Walking through a nanobody interface on the YrhB domain-containing protein, one mutation at a time

The surface this binder covers is mostly greasy. An apolar patch built from strand and loop residues takes the tip of the binder's third loop, a helix offers a pair of phenylalanines to the second loop, and a stretch of loop backbone sits between them. The target is the YrhB domain-containing protein from Actinomycetes, and the binder is a nanobody (VHH). Both the structures and the outcomes here are computed, not measured, so read every statement about binding as a model's prediction.

Target sequence: MILRDAWHRAQEMLDSTIRVRHPVEIVICAVVEHETAWAFAYNTRPFLENADFLAGLVGNGPVVVPKNGDSPFLASSARPILEQLDQLDQLASEA

Starting nanobody: EVQLVESGGGLVQTGDSLRLSCAASGSIDGKSDMAWFRQAPGKQRELVARVNSGGKTAYADFAKVRFTISRDTAKQTVYLQMSSLRPEDTAVYYCAVLNWFATYWGQGTQVTVSS

Co-folded model of the target and the binder:
Amino acid sequence: MILRDAWHRAQEMLDSTIRVRHPVEIVICAVVEHETAWAFAYNTRPFLENADFLAGLVGNGPVVVPKNGDSPFLASSARPILEQLDQLDQLASEA
Amino acid sequence: EVQLVESGGGLVQTGDSLRLSCAASGSIDGKSDMAWFRQAPGKQRELVARVNSGGKTAYADFAKVRFTISRDTAKQTVYLQMSSLRPEDTAVYYCAVLNWFATYWGQGTQVTVSS
């Protein structure tokens, strides 16, 4: 799965979850590639473009798009994303 | 892994001042923001103040006049100077480190302001 496809799937996930009834525009602001997935960070446009720190999201976990075509999901914000993805791969290989 | 330790909370009287400190252990991204939040009983956790890696600050309206956030990047420490404390400021105060992919929270420190 190339970045463009993963990006579109991340946008669909945001549309069905975080953006539902959210009063402020939310945009993808960063991406990281892991061996088995893409992860996308996001926040509000006023925060990102106008330094409106009070409008910014806090505690929002990144969108993970598995390269194998599995459904995207929201990861925890409480741990580094690459560490979470490593742990998930390890658990899957042990199953 | 990042661990945050708050200190400086306690019981004080109306009009008193307190300085809260929060030290981050472990490596934090140099572009991370640091922030203070608070949660009063029965209320949602709310932002008090936030400071970016360049020292730019933002405050909630209730904090703009009475509270000052600062950070020491070399010590990975953030401070909240609270002045003219009121009973309404009674809450658990939480330190946070914010980056693009994660939010790390401290365990909180209790601030109680008696009338």

Numbering simply runs along each chain as shown, not by an antibody scheme. In the starting model, binder F101 (CDR3) fills the apolar patch, touching target A30, V31, V32, A39, F40, A41, P62 and I81. Binder T103 (CDR3) hydrogen-bonds through its side chain to the backbone of target G59, and its own backbone pairs with that of S77. Binder W100 (CDR3) lies on C29, A30 and L48. In CDR2, R50 rests on F47 and F53, while N52, K56 and A58 all meet F53. Binder F37, L98 and W105 sit against V58.

The first variant is T103D, which replaces the CDR3 threonine that bonds to G59. The effect of T103D on predicted binding, judged against the reference, is a reduction. The model no longer settles on a trustworthy placement, so there are no new contacts to read. Probably a negative charge is a poor stand-in for a small neutral hydroxyl here. The starting design remains the reference.

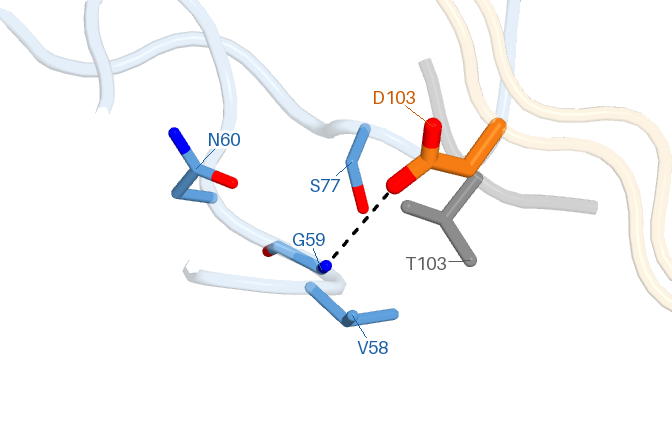
Close-up of T103D with target residues V58, G59, N60 and S77; the old side chain is gray, the new one orange and the target blue. Dashes in these pictures mark polar contacts in a single prediction; the text counts only contacts that most of the models share.

Next is A102P, one position earlier in CDR3, where the alanine makes only light contact with target S77 and R79. A102P on the binder: predicted binding down vs. the reference. Again the pose is too uncertain to interpret. Proline restricts the backbone, which may not suit a loop whose neighbor pairs with the target through its backbone. The reference stays put.

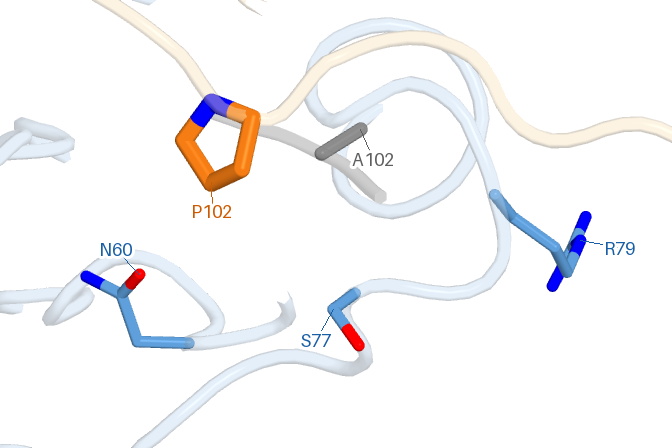
Close-up of A102P, with target residues N60, S77 and R79.

F101Y changes the phenylalanine in the apolar patch, adding one hydroxyl to a ring that touches eight target residues. Once F101Y is introduced, the modeled interaction between this binder and the target weakens. No dependable pose comes back. The likely problem is a polar group brought to a mostly apolar surface. F101 is kept.

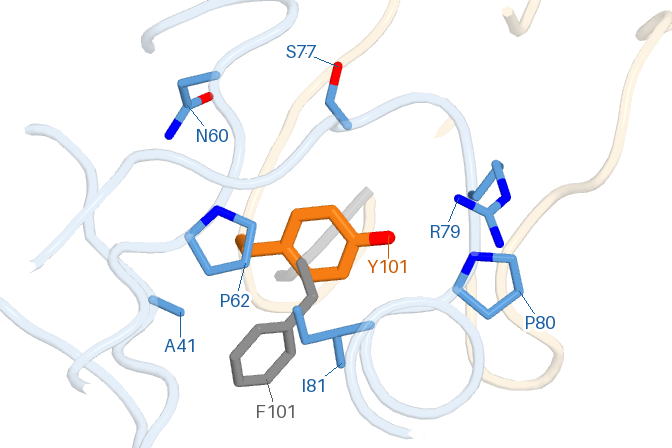
Close-up of F101Y, with target residues A41, N60, P62, S77, R79, P80 and I81.

F101L works on the same residue, this time staying apolar but giving up the aromatic ring. For the F101L variant, the predicted strength of binding shrinks. The placement is unreliable here too. Leucine is greasy enough, so the inference is that it fills the space less well than a flat, larger ring. The reference is still the starting design.

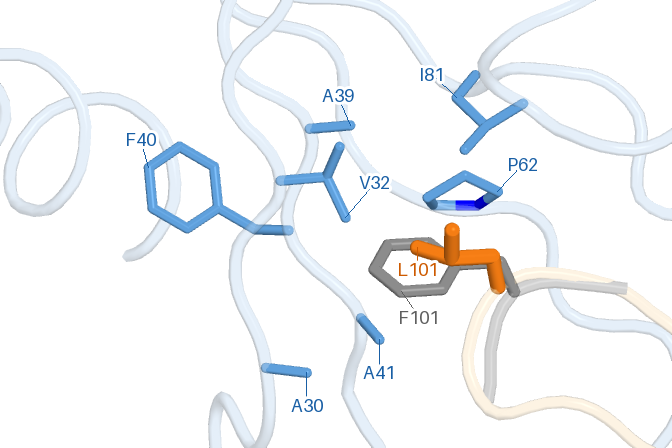
Close-up of F101L, with target residues A30, V32, A39, F40, A41, P62 and I81.

R50G moves to CDR2 and removes the whole arginine side chain that rests on target F47 and F53. After R50G, the binder likely binds much tighter, by the model's reckoning. G50 itself only grazes F53, and K56 lets go of it, but D33 and L47 now sit against F53 and N52 reaches A51. Removing a bulky charged side chain may simply make room for those neighbors. This variant becomes the new reference.

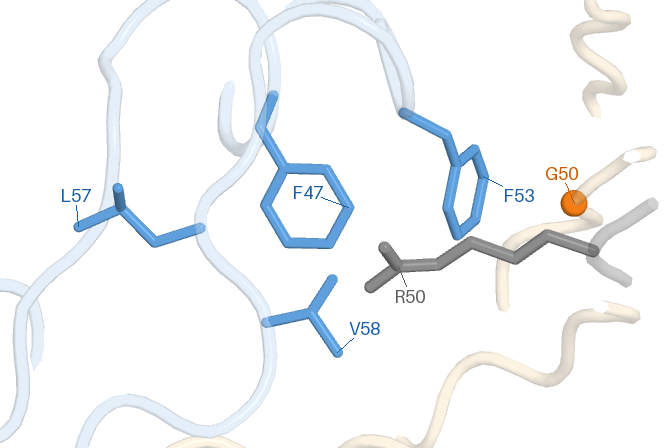
Close-up of R50G, with target residues F47, F53, L57 and V58.

Let's talk about F101Y again, now on the G50 background, where F101 still covers the same eight target residues. It is predicted to hurt binding to the target, and by a wide margin. The pose is lost once more, and the added polar hydroxyl is still the plainest suspect. The G50 design stays the reference.

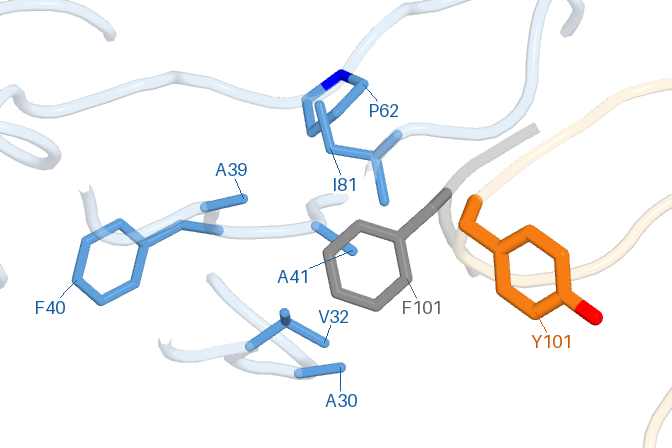
Close-up of F101Y on the G50 background, with target residues A30, V32, A39, F40, A41, P62 and I81.

D33N is in CDR1, where the aspartate sits against target F53. The mutation removes the negative charge and keeps the size. The effect of D33N on predicted binding, judged against the reference, is a reduction. N33 still sits against F53, so the contacts don't explain the drop. D33 is retained.

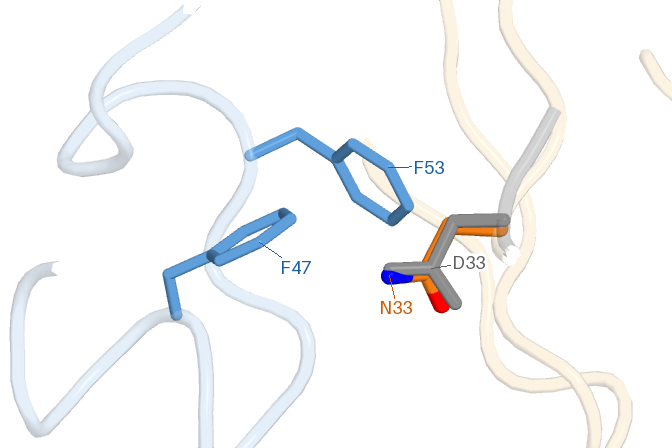
Close-up of D33N, with target residues F47 and F53.

T103L returns to the threonine that bonds to G59 and swaps its hydroxyl for a larger, purely apolar side chain. T103L on the binder: predicted binding far down vs. the reference. No confident placement survives. Leucine cannot make the side-chain hydrogen bond to the G59 backbone, which likely accounts for at least part of the loss. The reference is unchanged.

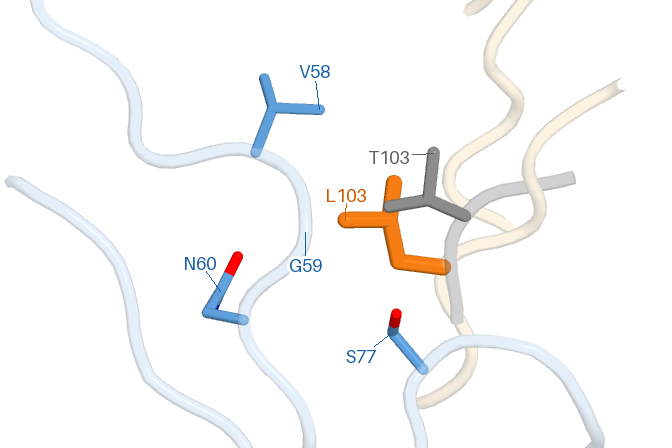
Close-up of T103L, with target residues V58, G59, N60 and S77.

T103S is the gentlest swap available at that position: the hydroxyl stays and only a methyl group goes. Once T103S is introduced, the modeled interaction between this binder and the target weakens sharply. The pose becomes unreliable even so. Since serine can still hydrogen-bond, the missing methyl presumably matters, though the model doesn't show how. T103 stays.

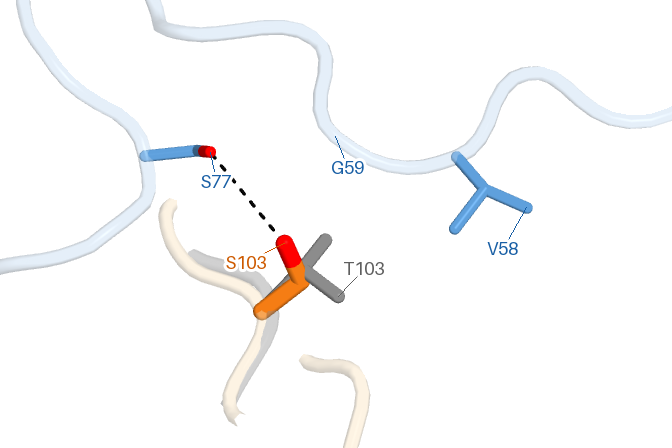
Close-up of T103S, with target residues V58, G59 and S77.

W100K trades a CDR3 tryptophan, lying on target C29 and A30, for a lysine. For the W100K variant, the predicted strength of binding grows. K100 keeps both contacts. A plausible reading is that lysine's long carbon chain can cover those small residues while its charged end stays in water, sparing the binder a large exposed ring. This variant, carrying G50 and K100, is the new reference.

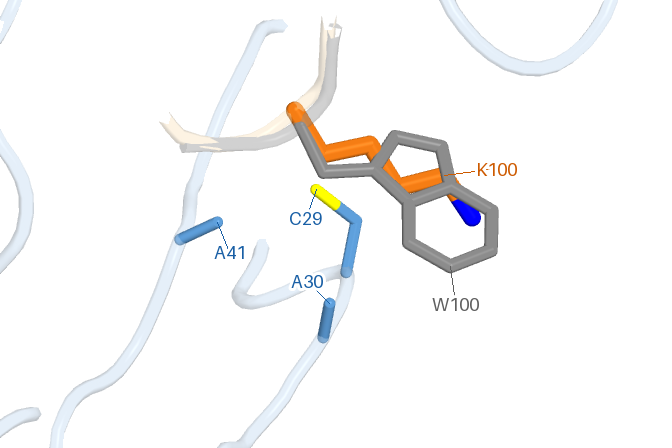
Close-up of W100K, with target residues C29, A30 and A41.

F101L gets another look on this background, with F101 still holding its eight contacts in the apolar patch. After F101L, the binder likely binds much more loosely. The model offers no pose worth reading. As before, the smaller side chain without a ring probably leaves the patch underfilled. The reference keeps F101.

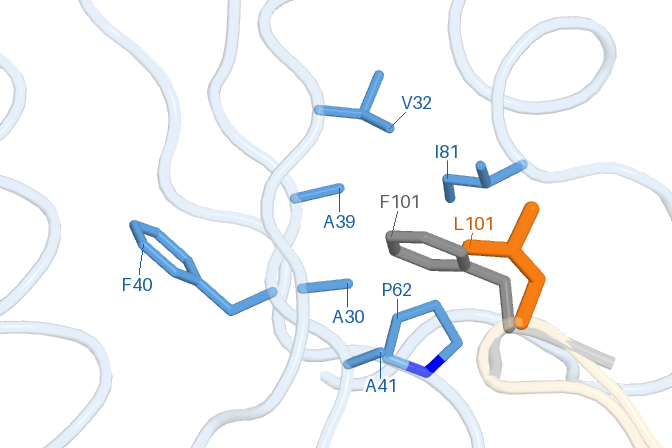
Close-up of F101L laid onto the earlier design's pose, with target residues A30, V32, A39, F40, A41, P62 and I81.

Let's talk about A102D, which puts a charge where a small alanine lightly brushes target S77. It is predicted to hurt binding to the target. D102 grazes more residues than alanine did, namely S77, R79, P80 and I81, but none firmly. Having R79 nearby might look helpful for an acid, yet a charge beside apolar P80 and I81 could well cost more than it returns. A102 remains.

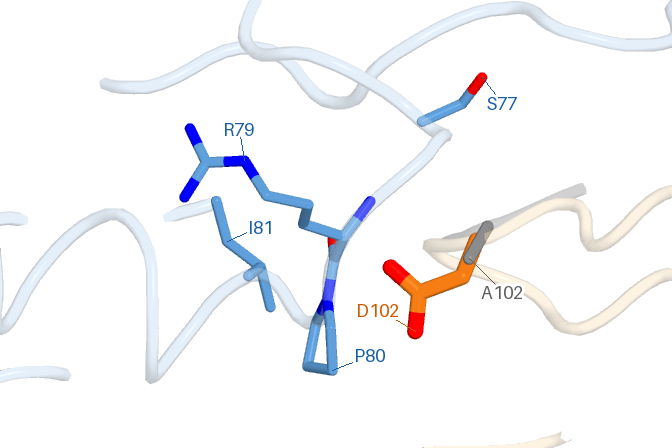
Close-up of A102D, with target residues S77, R79, P80 and I81.

Y104D replaces a CDR3 tyrosine that makes only light contact with target A78 and P80. The effect of Y104D on predicted binding, judged against the reference, is a large reduction. D104 has no lasting contact with the target, and N52 also loses its hold on F53. A small charged group is probably a poor substitute for an aromatic ring beside alanine and proline. Y104 is kept.

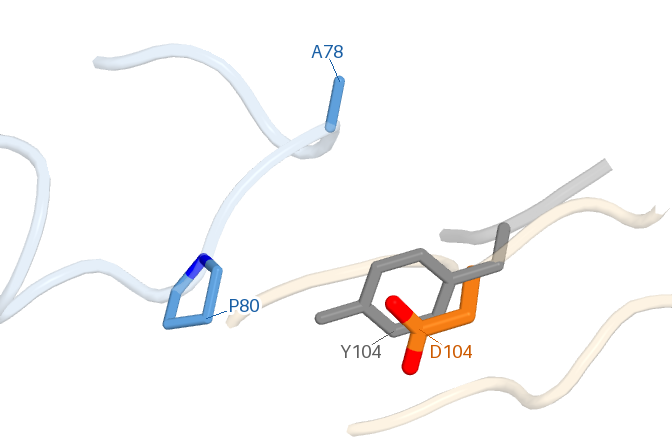
Close-up of Y104D, with target residues A78 and P80.

A35Q enlarges a CDR1 alanine that sits against target F53. A35Q on the binder: predicted binding down vs. the reference. Q35 still meets F53, but its neighbors shift: N52 loses A51 and F53, and L98 trades F53 for V58. A longer, polar side chain likely crowds a spot that suited a small one. The reference is as before.

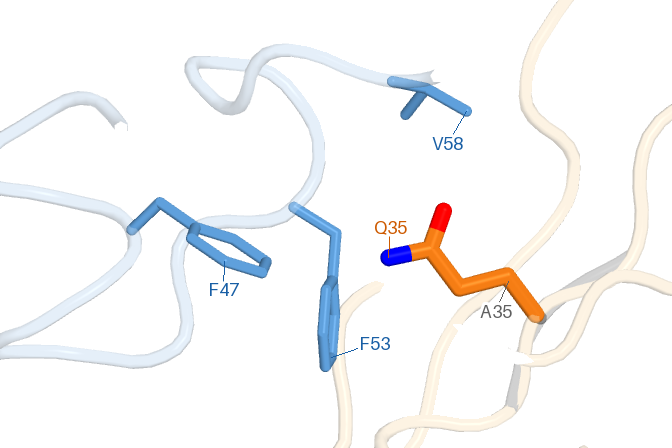
Close-up of A35Q, with target residues F47, F53 and V58.

A58G trims a CDR2 alanine, which also sits against F53, down to a bare glycine. Once A58G is introduced, the modeled interaction between this binder and the target strengthens. Oddly, the contacts thin out: G58 only skims A51 and F53, N52 lets go of both, and K56 leaves N50. The contact list therefore doesn't explain the gain. The new reference carries G50, G58 and K100.

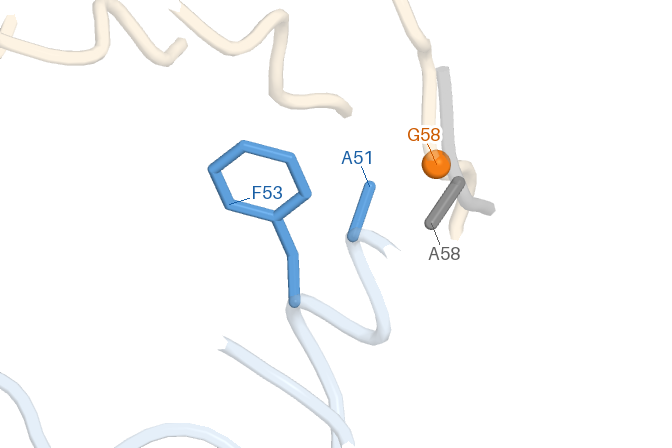
Close-up of A58G, with target residues A51 and F53.

K100V asks whether a short apolar side chain can replace the lysine lying on target C29 and A30. For the K100V variant, the predicted strength of binding shrinks. V100 holds C29 but swaps A30 for A41, and K56 picks up A51. Valine has neither lysine's reach nor its charge, and either could be the reason. K100 stays.

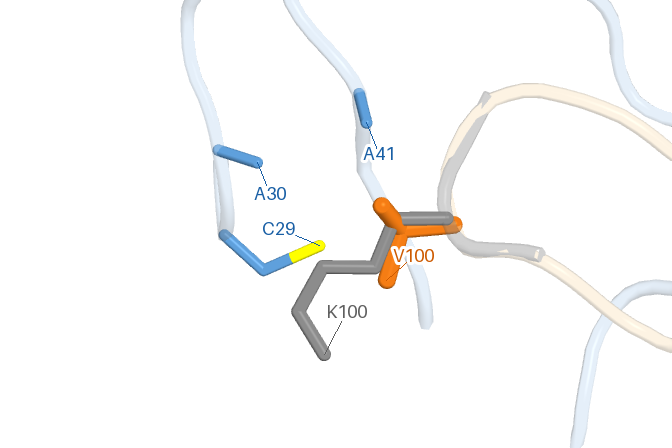
Close-up of K100V, with target residues C29, A30 and A41.

F101Y is tried on this background too, with the phenylalanine's contacts in the apolar patch unchanged. After F101Y, the binder likely binds far more loosely. The pose is not one to trust, and a polar hydroxyl meeting a mostly apolar surface remains the simplest explanation. The reference doesn't move.

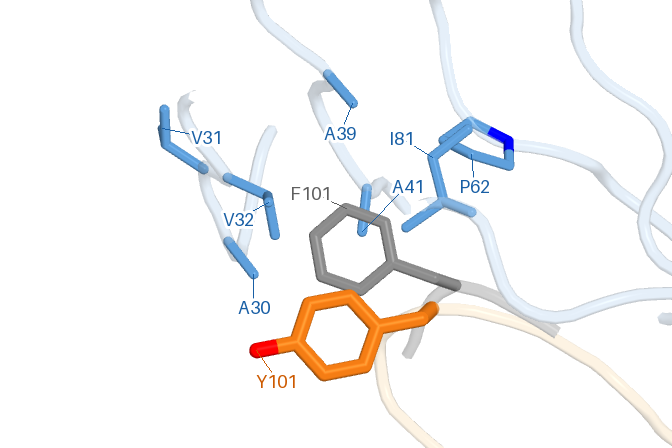
Close-up of F101Y on the G50, G58 and K100 background, with target residues A30, V31, V32, A39, A41, P62 and I81.

Let's talk about D33S, which shortens the CDR1 aspartate against target F53 and removes its charge. It isn't predicted to change binding to the target appreciably. S33 still sits against F53, and L98 gains F47. That suggests the negative charge isn't essential here. With nothing clearly gained, D33 is kept.

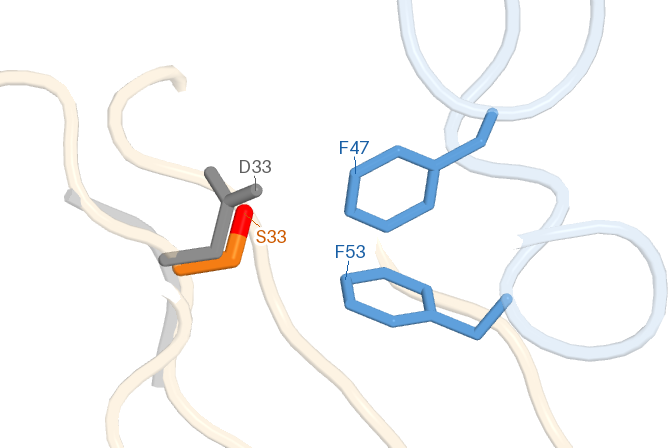
Close-up of D33S, with target residues F47 and F53.

The best design overall is therefore the starting nanobody with R50G+W100K+A58G, predicted to bind far better than the start.

Final nanobody: EVQLVESGGGLVQTGDSLRLSCAASGSIDGKSDMAWFRQAPGKQRELVAGVNSGGKTGYADFAKVRFTISRDTAKQTVYLQMSSLRPEDTAVYYCAVLNKFATYWGQGTQVTVSS

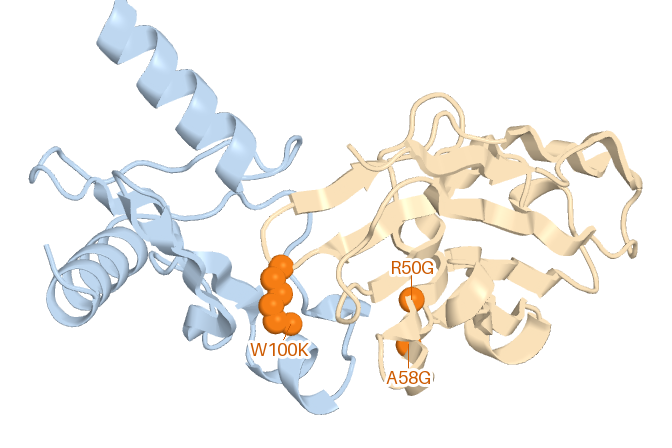
The whole final complex, with the target pale blue, the binder pale orange and the side chains that differ from the start as orange spheres.

So what does this target want from a binder? Above all, the predictions favor a phenylalanine at 101 for the apolar patch around V32, F40 and I81. Tyrosine and leucine both lose there on every background tried, so being aromatic or being greasy isn't enough alone. Next to it, keep threonine at 103 for the G59 backbone: aspartate, leucine and serine all fall short, and serine's failure says a hydroxyl alone won't do.

Around F53, the predictions favor small residues: glycine at 50 and 58, and alanine rather than glutamine at 35. The gain at 58 is the one the contacts leave unexplained. Position 33 is more forgiving, with aspartate and serine about level, although asparagine did worse on an earlier reference. Over C29 and A30, lysine at 100 is favored over both tryptophan and valine.

At the edge of CDR3, keep the small alanine at 102, avoiding proline and aspartate, and keep tyrosine at 104 rather than aspartate. F37 and W105 against V58, and L47 against F53 and L54, also belong to the final interface, but they were never varied, so their importance is untested even in the model.